# Mutating a nanobody against a steroid delta-isomerase

The target, a steroid delta-isomerase from Rhodohalobacter, has this sequence: MDYPVQQQFEAFNNRDIDAFMESYAPKITVENGSGEEMMSGSEEIRTFYSSVFKNSPNLHCEIVNRTSVGDWVFDEEKIQGLNAEGFPEEAHAVVAYLVDDGQITFVRMYT

The starting binder is a nanobody of 113 residues: QVQLQESGGGLVQPGGSLRLSCAASGTLAKLLSAGWYRQAPGKERELVASIGLLGNTKYAESVEGRFTISRDNVKNTLYLQMNSLKPEDTAMYYCRDFVTESWGQGTQVTVSS

Computed backbone of the complex, before any changes:
Amino acid sequence: MDYPVQQQFEAFNNRDIDAFMESYAPKITVENGSGEEMMSGSEEIRTFYSSVFKNSPNLHCEIVNRTSVGDWVFDEEKIQGLNAEGFPEEAHAVVAYLVDDGQITFVRMYT
Amino acid sequence: QVQLQESGGGLVQPGGSLRLSCAASGTLAKLLSAGWYRQAPGKERELVASIGLLGNTKYAESVEGRFTISRDNVKNTLYLQMNSLKPEDTAMYYCRDFVTESWGQGTQVTVSS
Repeated sequence: MDYPVQQQFEAFNNRDIDAFMESYAPKITVENGSGEEMMSGSEEIRTFYSSVFKNSPNLHCEIVNRTSVGDWVFDEEKIQGLNAEGFPEEAHAVVAYLVDDGQITFVRMYT
Repeated sequence: QVQLQESGGGLVQPGGSLRLSCAASGTLAKLLSAGWYRQAPGKERELVASIGLLGNTKYAESVEGRFTISRDNVKNTLYLQMNSLKPEDTAMYYCRDFVTESWGQGTQVTVSS
């Protein structure tokens, strides 16, 4: 159920873009907490996270809490070492992941 | 090709307000990780404000409490609301998309009595 979510979490902490992308369906949609689409399709995910991994040598994500219900996984995440120019180095969010056929098909990020 | 176009600069009195806009064109420039820089004559370009995917923001100490960065994800537009402007804020202001490492052409802000 939550294996692709755990896999991309581990890949994120290893800054391994190829492993990270294995968890995401080609038709992935990512929204913010207001329901605005931030990214659509795995190519946009790869482009964005390739930049994050390249620029964040100290990147680290902690899963503070995880809850799973049906095909949904909800992770409270604390991220540190984010280092695009001038970014706050830390972030804190609850991330909802929808899993279908062993891949993540939808993400919504709550802050 | 990714192109960023700033607008909204101008001449304003001390204490006044301006709102800068940065419009992104091209399929890769989504401003999901982006910021505003400024460069005054004879000085180095400096980061003023930035915003990330989660809406997380950072401000230079000199503008904190006076400037607000925001983003419209539908329009692919980045904004900088500048309040309580001071002569020291006079500079050319530039938009940058951190993912594509693209720069805009800049918009001039002049604060003078």

The target's site combines a helical stretch (including E44, T47, F48 and S51), strand residues (M38, M39, A93 and M109) and a loop carrying G86, F87 and P88. It offers a hydrophobic patch with acidic side chains nearby. The nanobody meets it mainly through its binding loops, CDR1, CDR2 and CDR3. Residues are numbered sequentially along each chain, without an antibody numbering scheme.

All structures and binding changes here are computed predictions, not measurements. Each mutant is built from and compared with the parent, the best design so far.

## L28F

What happens when the binder's L28, in CDR1, becomes phenylalanine? Predicted affinity rises. The leucine only grazes the target's T47, whereas the ring lies against E43, E44 and T47. Even charged and polar residues have carbon atoms that a flat ring can cover, which probably explains the gain. L28F is carried forward in the new parent.

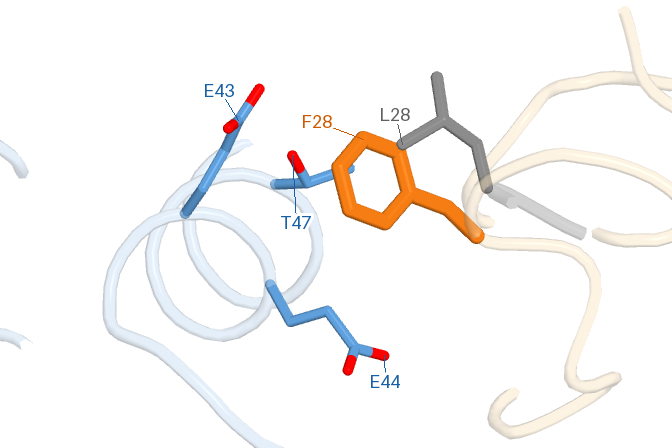
L28F beside target E43, E44 and T47, with the old side chain gray, the new one orange and the target's residues blue. Here and below, any dashes link polar atoms that lie close in one sampled model; only those that persist from model to model count as bonds in the text.

## L53Q

How does polar glutamine fare in place of L53 in CDR2? The modelled interaction gets much weaker. Leucine nestles among the target's M38, M39, F48 and M109, while glutamine keeps only F48 and M109. Burying an amide in such oily surroundings is likely costly, and a new hydrogen bond from binder N56 to target E89 does not make up the difference.

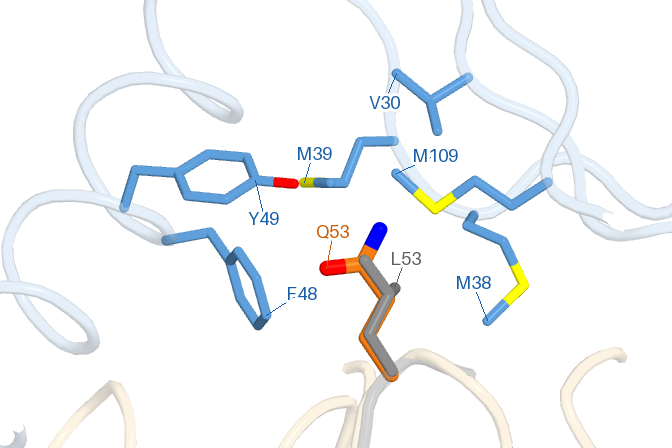
L53Q with target M38, M39, F48 and M109.

## L32I

Does it matter if L32 in CDR1 becomes its isomer, isoleucine? The mutation is predicted to weaken binding. Both side chains touch the target's M38, M39 and F48, but the hydrogen bond from binder K30 to the target's M38 backbone disappears. Isoleucine branches closer to the main chain and may sit less comfortably in the same space.

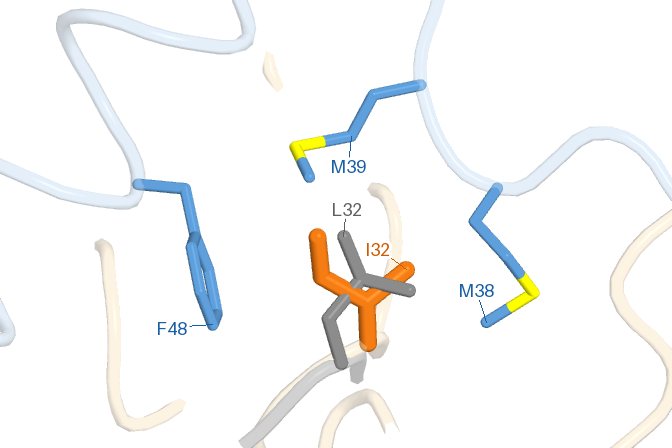
L32I with target M38, M39 and F48.

## L53I

What does the same swap do at position 53 in CDR2? Predicted affinity is about unchanged, and the parent stays. Isoleucine gives up the target's M39 and M109 but holds on to M38 and F48. A hydrocarbon of leucine's size seems to cover enough of this patch even when shaped differently.

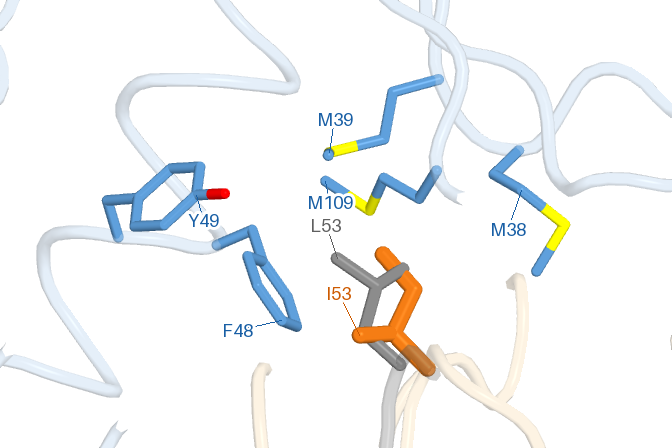
L53I with target M38, M39, F48 and M109.

## S50L

What if the small S50 in CDR2 grows into leucine? The modelled interaction holds steady, so the parent is kept. Serine bonds to the target's G86 backbone in the starting design but has no consistent contact in the current parent. Leucine reaches the target's F87, a chemically suitable partner, yet the added contact brings no evident benefit.

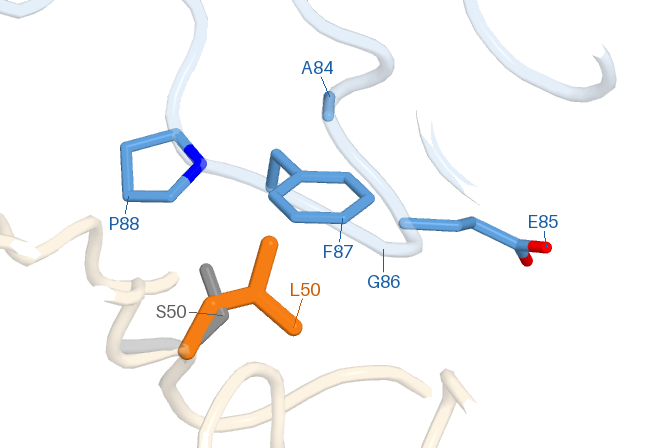
S50L beside target G86, F87 and P88.

## L53V

What comes of shortening L53 in CDR2 to valine? Predicted affinity falls sharply. Of leucine's partners on the target, only F48 remains. Elsewhere, binder K30 loses its hydrogen bond to the M38 backbone, and binder L54 slips away from M109. Valine branches like the tolerated isoleucine, so its shorter reach is the likely problem. Like glutamine, it fails to touch M38.

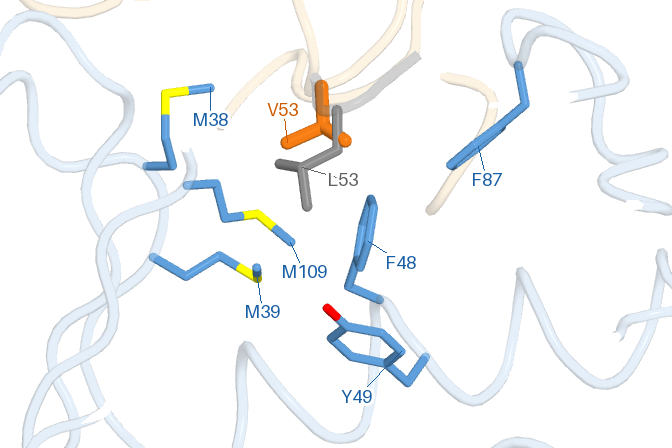
L53V with target M38, M39, F48 and M109.

## K30S

How does the binder respond when K30 in CDR1 becomes serine? The modelled interaction gets weaker. Lysine forms a salt bridge with the target's E44 and a hydrogen bond to its M38 backbone, while serine makes no lasting contact. Length and positive charge both appear useful here, though this mutant cannot separate the two.

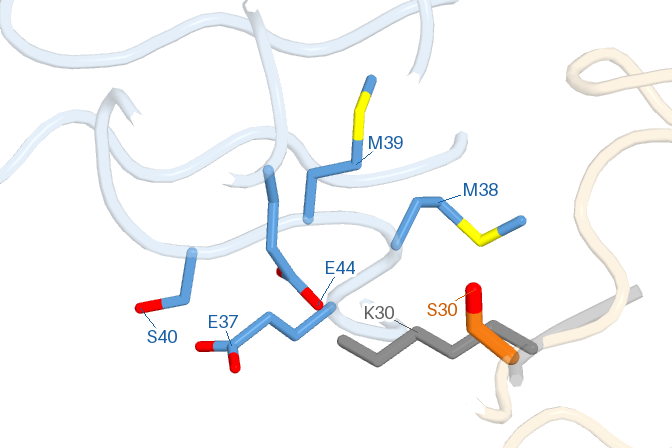
K30S near target M38 and E44.

## L54V

What is the effect of valine in place of L54 in CDR2? Predicted binding is essentially the same, and the parent stands. Valine touches the target's M109 and T111 just as leucine does, so a shorter side chain seems sufficient. Binder K30 again loses its hydrogen bond to M38, which suggests that this loss alone need not be costly.

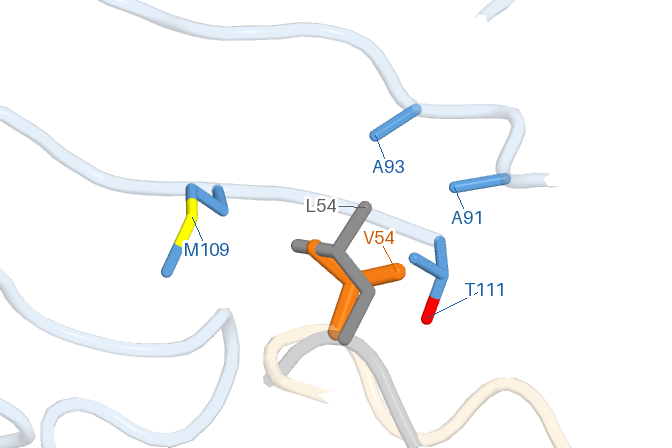
L54V with target M109 and T111.

## L54G

What if glycine removes the side chain at position 54 altogether? Predicted affinity hardly moves, and the mutation is not kept. The nanobody takes a different pose, however, trading leucine's contacts with the target's M109 and T111 for a hydrogen bond from the G54 backbone to target E44. The result therefore says little about whether leucine is dispensable in the original pose.

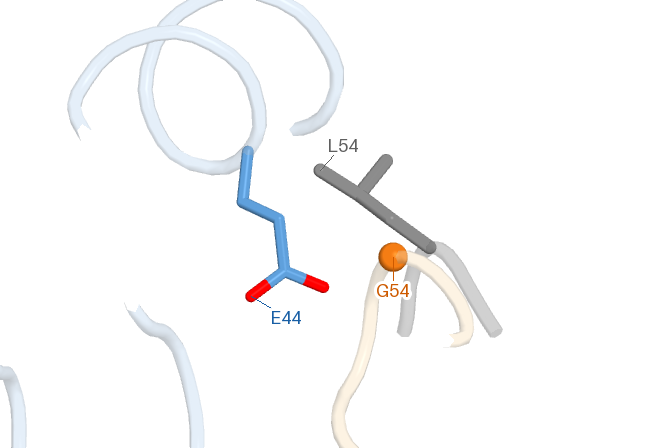
L54G near target E44, with the old binder laid onto the new pose.

## S33P

What does proline do in place of S33 in CDR1? It is predicted to weaken binding greatly. Serine rests against the target's F87, but the mutant cannot be placed reliably on the target, so its contacts are unknown. Proline restricts the backbone and lacks an amide hydrogen, and it may distort the segment that holds the neighboring L32.

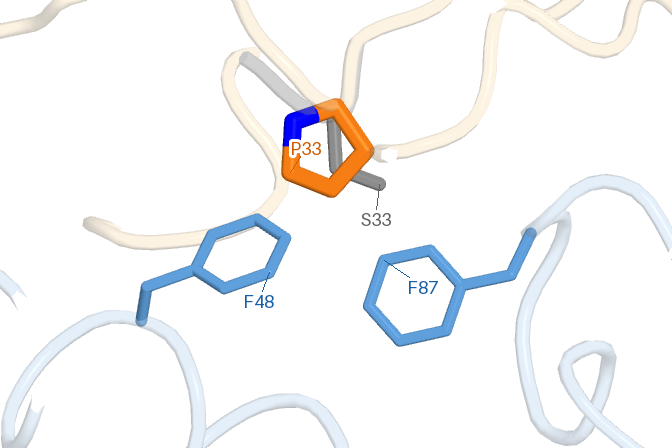
S33P near target F48 and F87, with the mutant laid onto the parent's pose.

## F28W

How does a larger ring, tryptophan, compare with F28 in CDR1? The modelled interaction is about as strong as before, so phenylalanine stays. Tryptophan still covers the target's E44 and T47 but leaves E43, and binder K30 loses its hydrogen bond to M38. This helical surface seems to accept either ring without rewarding extra bulk.

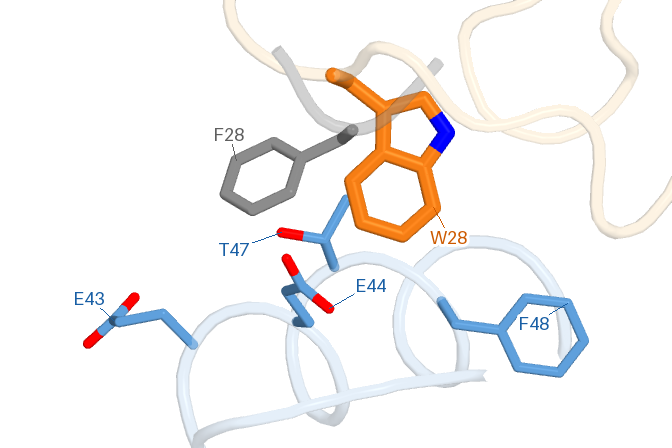
F28W with target E43, E44 and T47.

## L32M

What follows when L32 in CDR1 becomes flexible methionine? Predicted affinity drops steeply. Methionine keeps the target's M39 and F48 but loses M38, and the bond from binder K30 to that residue's backbone goes too. An unbranched chain may fill this space less snugly than leucine, despite being similarly hydrophobic.

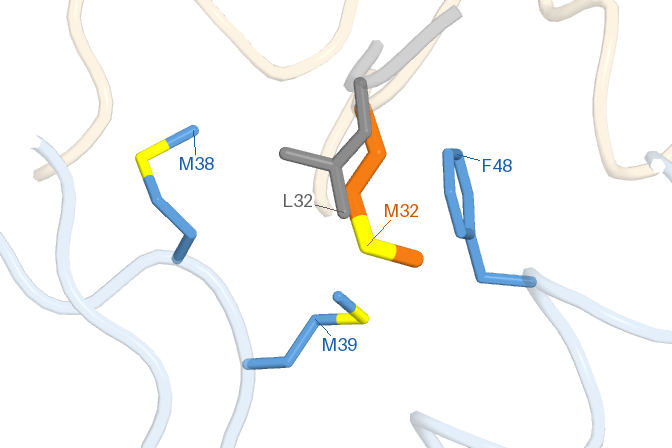
L32M with target M38, M39 and F48.

## L54F

What happens with phenylalanine at position 54 in CDR2? Predicted affinity falls. Yet the ring keeps leucine's partners on the target, M109 and T111, and adds I79, A91 and A93, while its backbone forms a hydrogen bond with T111. These contacts do not explain the decline. Fitting the ring might introduce strain, and touching more of the target is no guarantee of a better design.

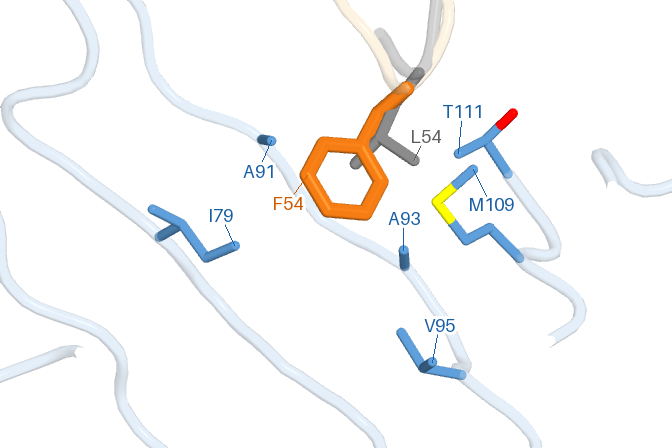
L54F with target I79, A91, A93, M109 and T111.

## L54D

How does negatively charged aspartate fare at that same position? The modelled interaction gets far weaker. Aspartate keeps the target's T111 but loses M109. Binder S50 gains a contact with target G86, while K30 loses its hydrogen bond to M38. Since valine is tolerated, small size is an unlikely cause. More plausibly, the carboxylate must shed water beside a largely nonpolar surface on an already acidic target.

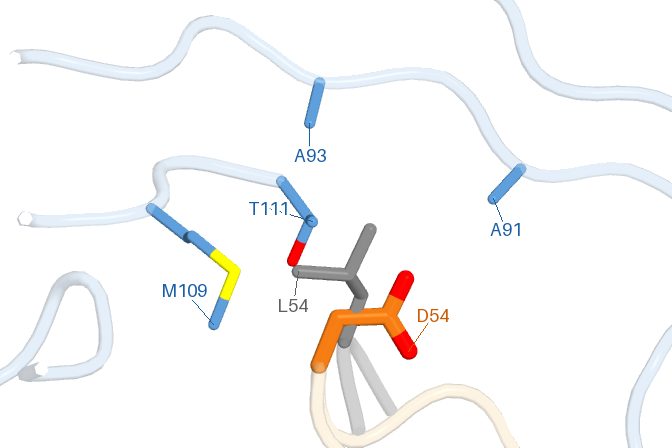
L54D with target A91, A93, M109 and T111.

## L32F

What does an aromatic ring do in place of L32 in CDR1? The mutation is predicted to weaken binding severely. Phenylalanine touches the same target residues as leucine, M38, M39 and F48, and binder K30 loses its hydrogen bond to M38. Some neutral mutants lose that bond too, so the contacts do not account for so large a drop. Together with isoleucine and methionine, the result suggests a space closely matched to leucine's shape.

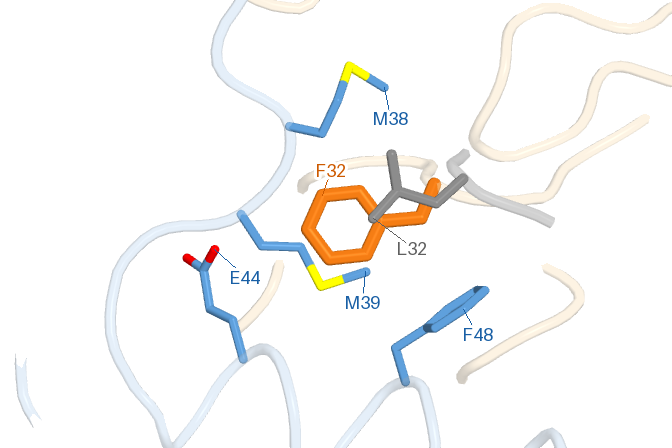
L32F with target M38, M39 and F48.

## F98Y

What changes when F98 in CDR3 gains a hydroxyl to become tyrosine? The modelled interaction gets stronger. Both residues use their backbone to form a hydrogen bond with the target's S51, but the side chain's contact moves from G86 to F87. No bond from the new hydroxyl is evident, so better seating against the target's aromatic ring is a plausible explanation. F98Y is carried forward.

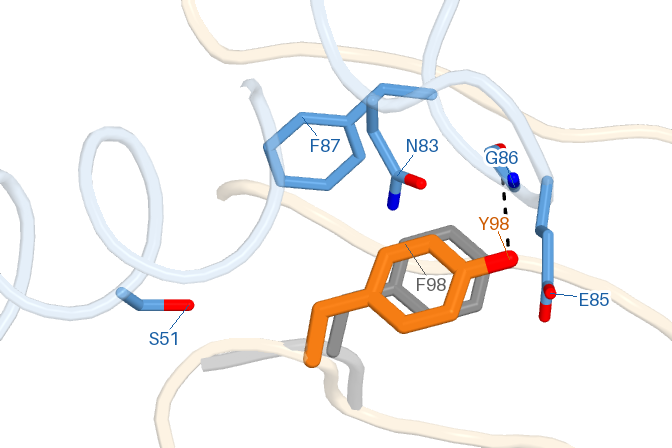
F98Y with target S51, G86 and F87.

## The resulting design

The best design overall is L28F+F98Y, with higher predicted affinity than the starting nanobody and a confidently modelled interface.

Its sequence is: QVQLQESGGGLVQPGGSLRLSCAASGTFAKLLSAGWYRQAPGKERELVASIGLLGNTKYAESVEGRFTISRDNVKNTLYLQMNSLKPEDTAMYYCRDYVTESWGQGTQVTVSS

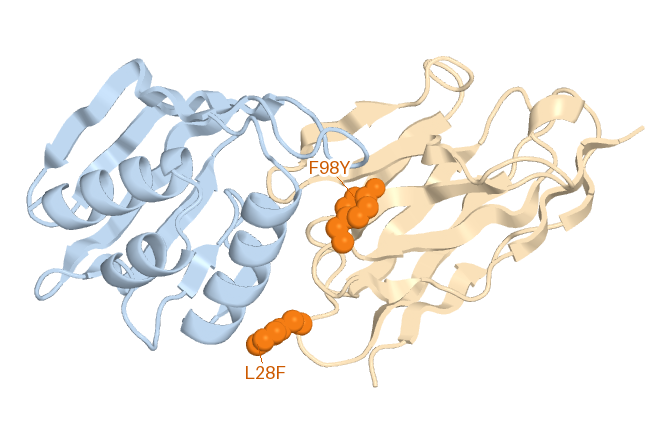
The whole final complex, with the target pale blue, the binder pale orange and the side chains that differ from the start as orange spheres.

## What this target wants from a binder

The predictions favor a closely fitted hydrophobic center, with binder positions 32 and 53 against the target's M38, M39 and F48. Position 32 prefers leucine to every alternative tried, while position 53 accepts leucine or isoleucine.

Around that center, they favor an aromatic ring at binder position 28 over the target's helix, lysine at 30 beside target E44, and tyrosine at 98 against target F87. Position 54 suits a modest aliphatic side chain, leucine or valine, near target M109 and T111, and position 50 takes serine or leucine equally well. The final model also has salt bridges from binder K58 to target E89 and from binder E101 to target K54, and a hydrogen bond from binder N73 to target E36, but no mutant tests their value.

The predictions argue against reshaping L32, putting a polar or shorter side chain at 53, placing negative charge or a bulky ring at 54, trimming K30 to serine, and introducing proline at 33. At this site, the fit and chemistry of a side chain appear to matter more than how many residues it touches.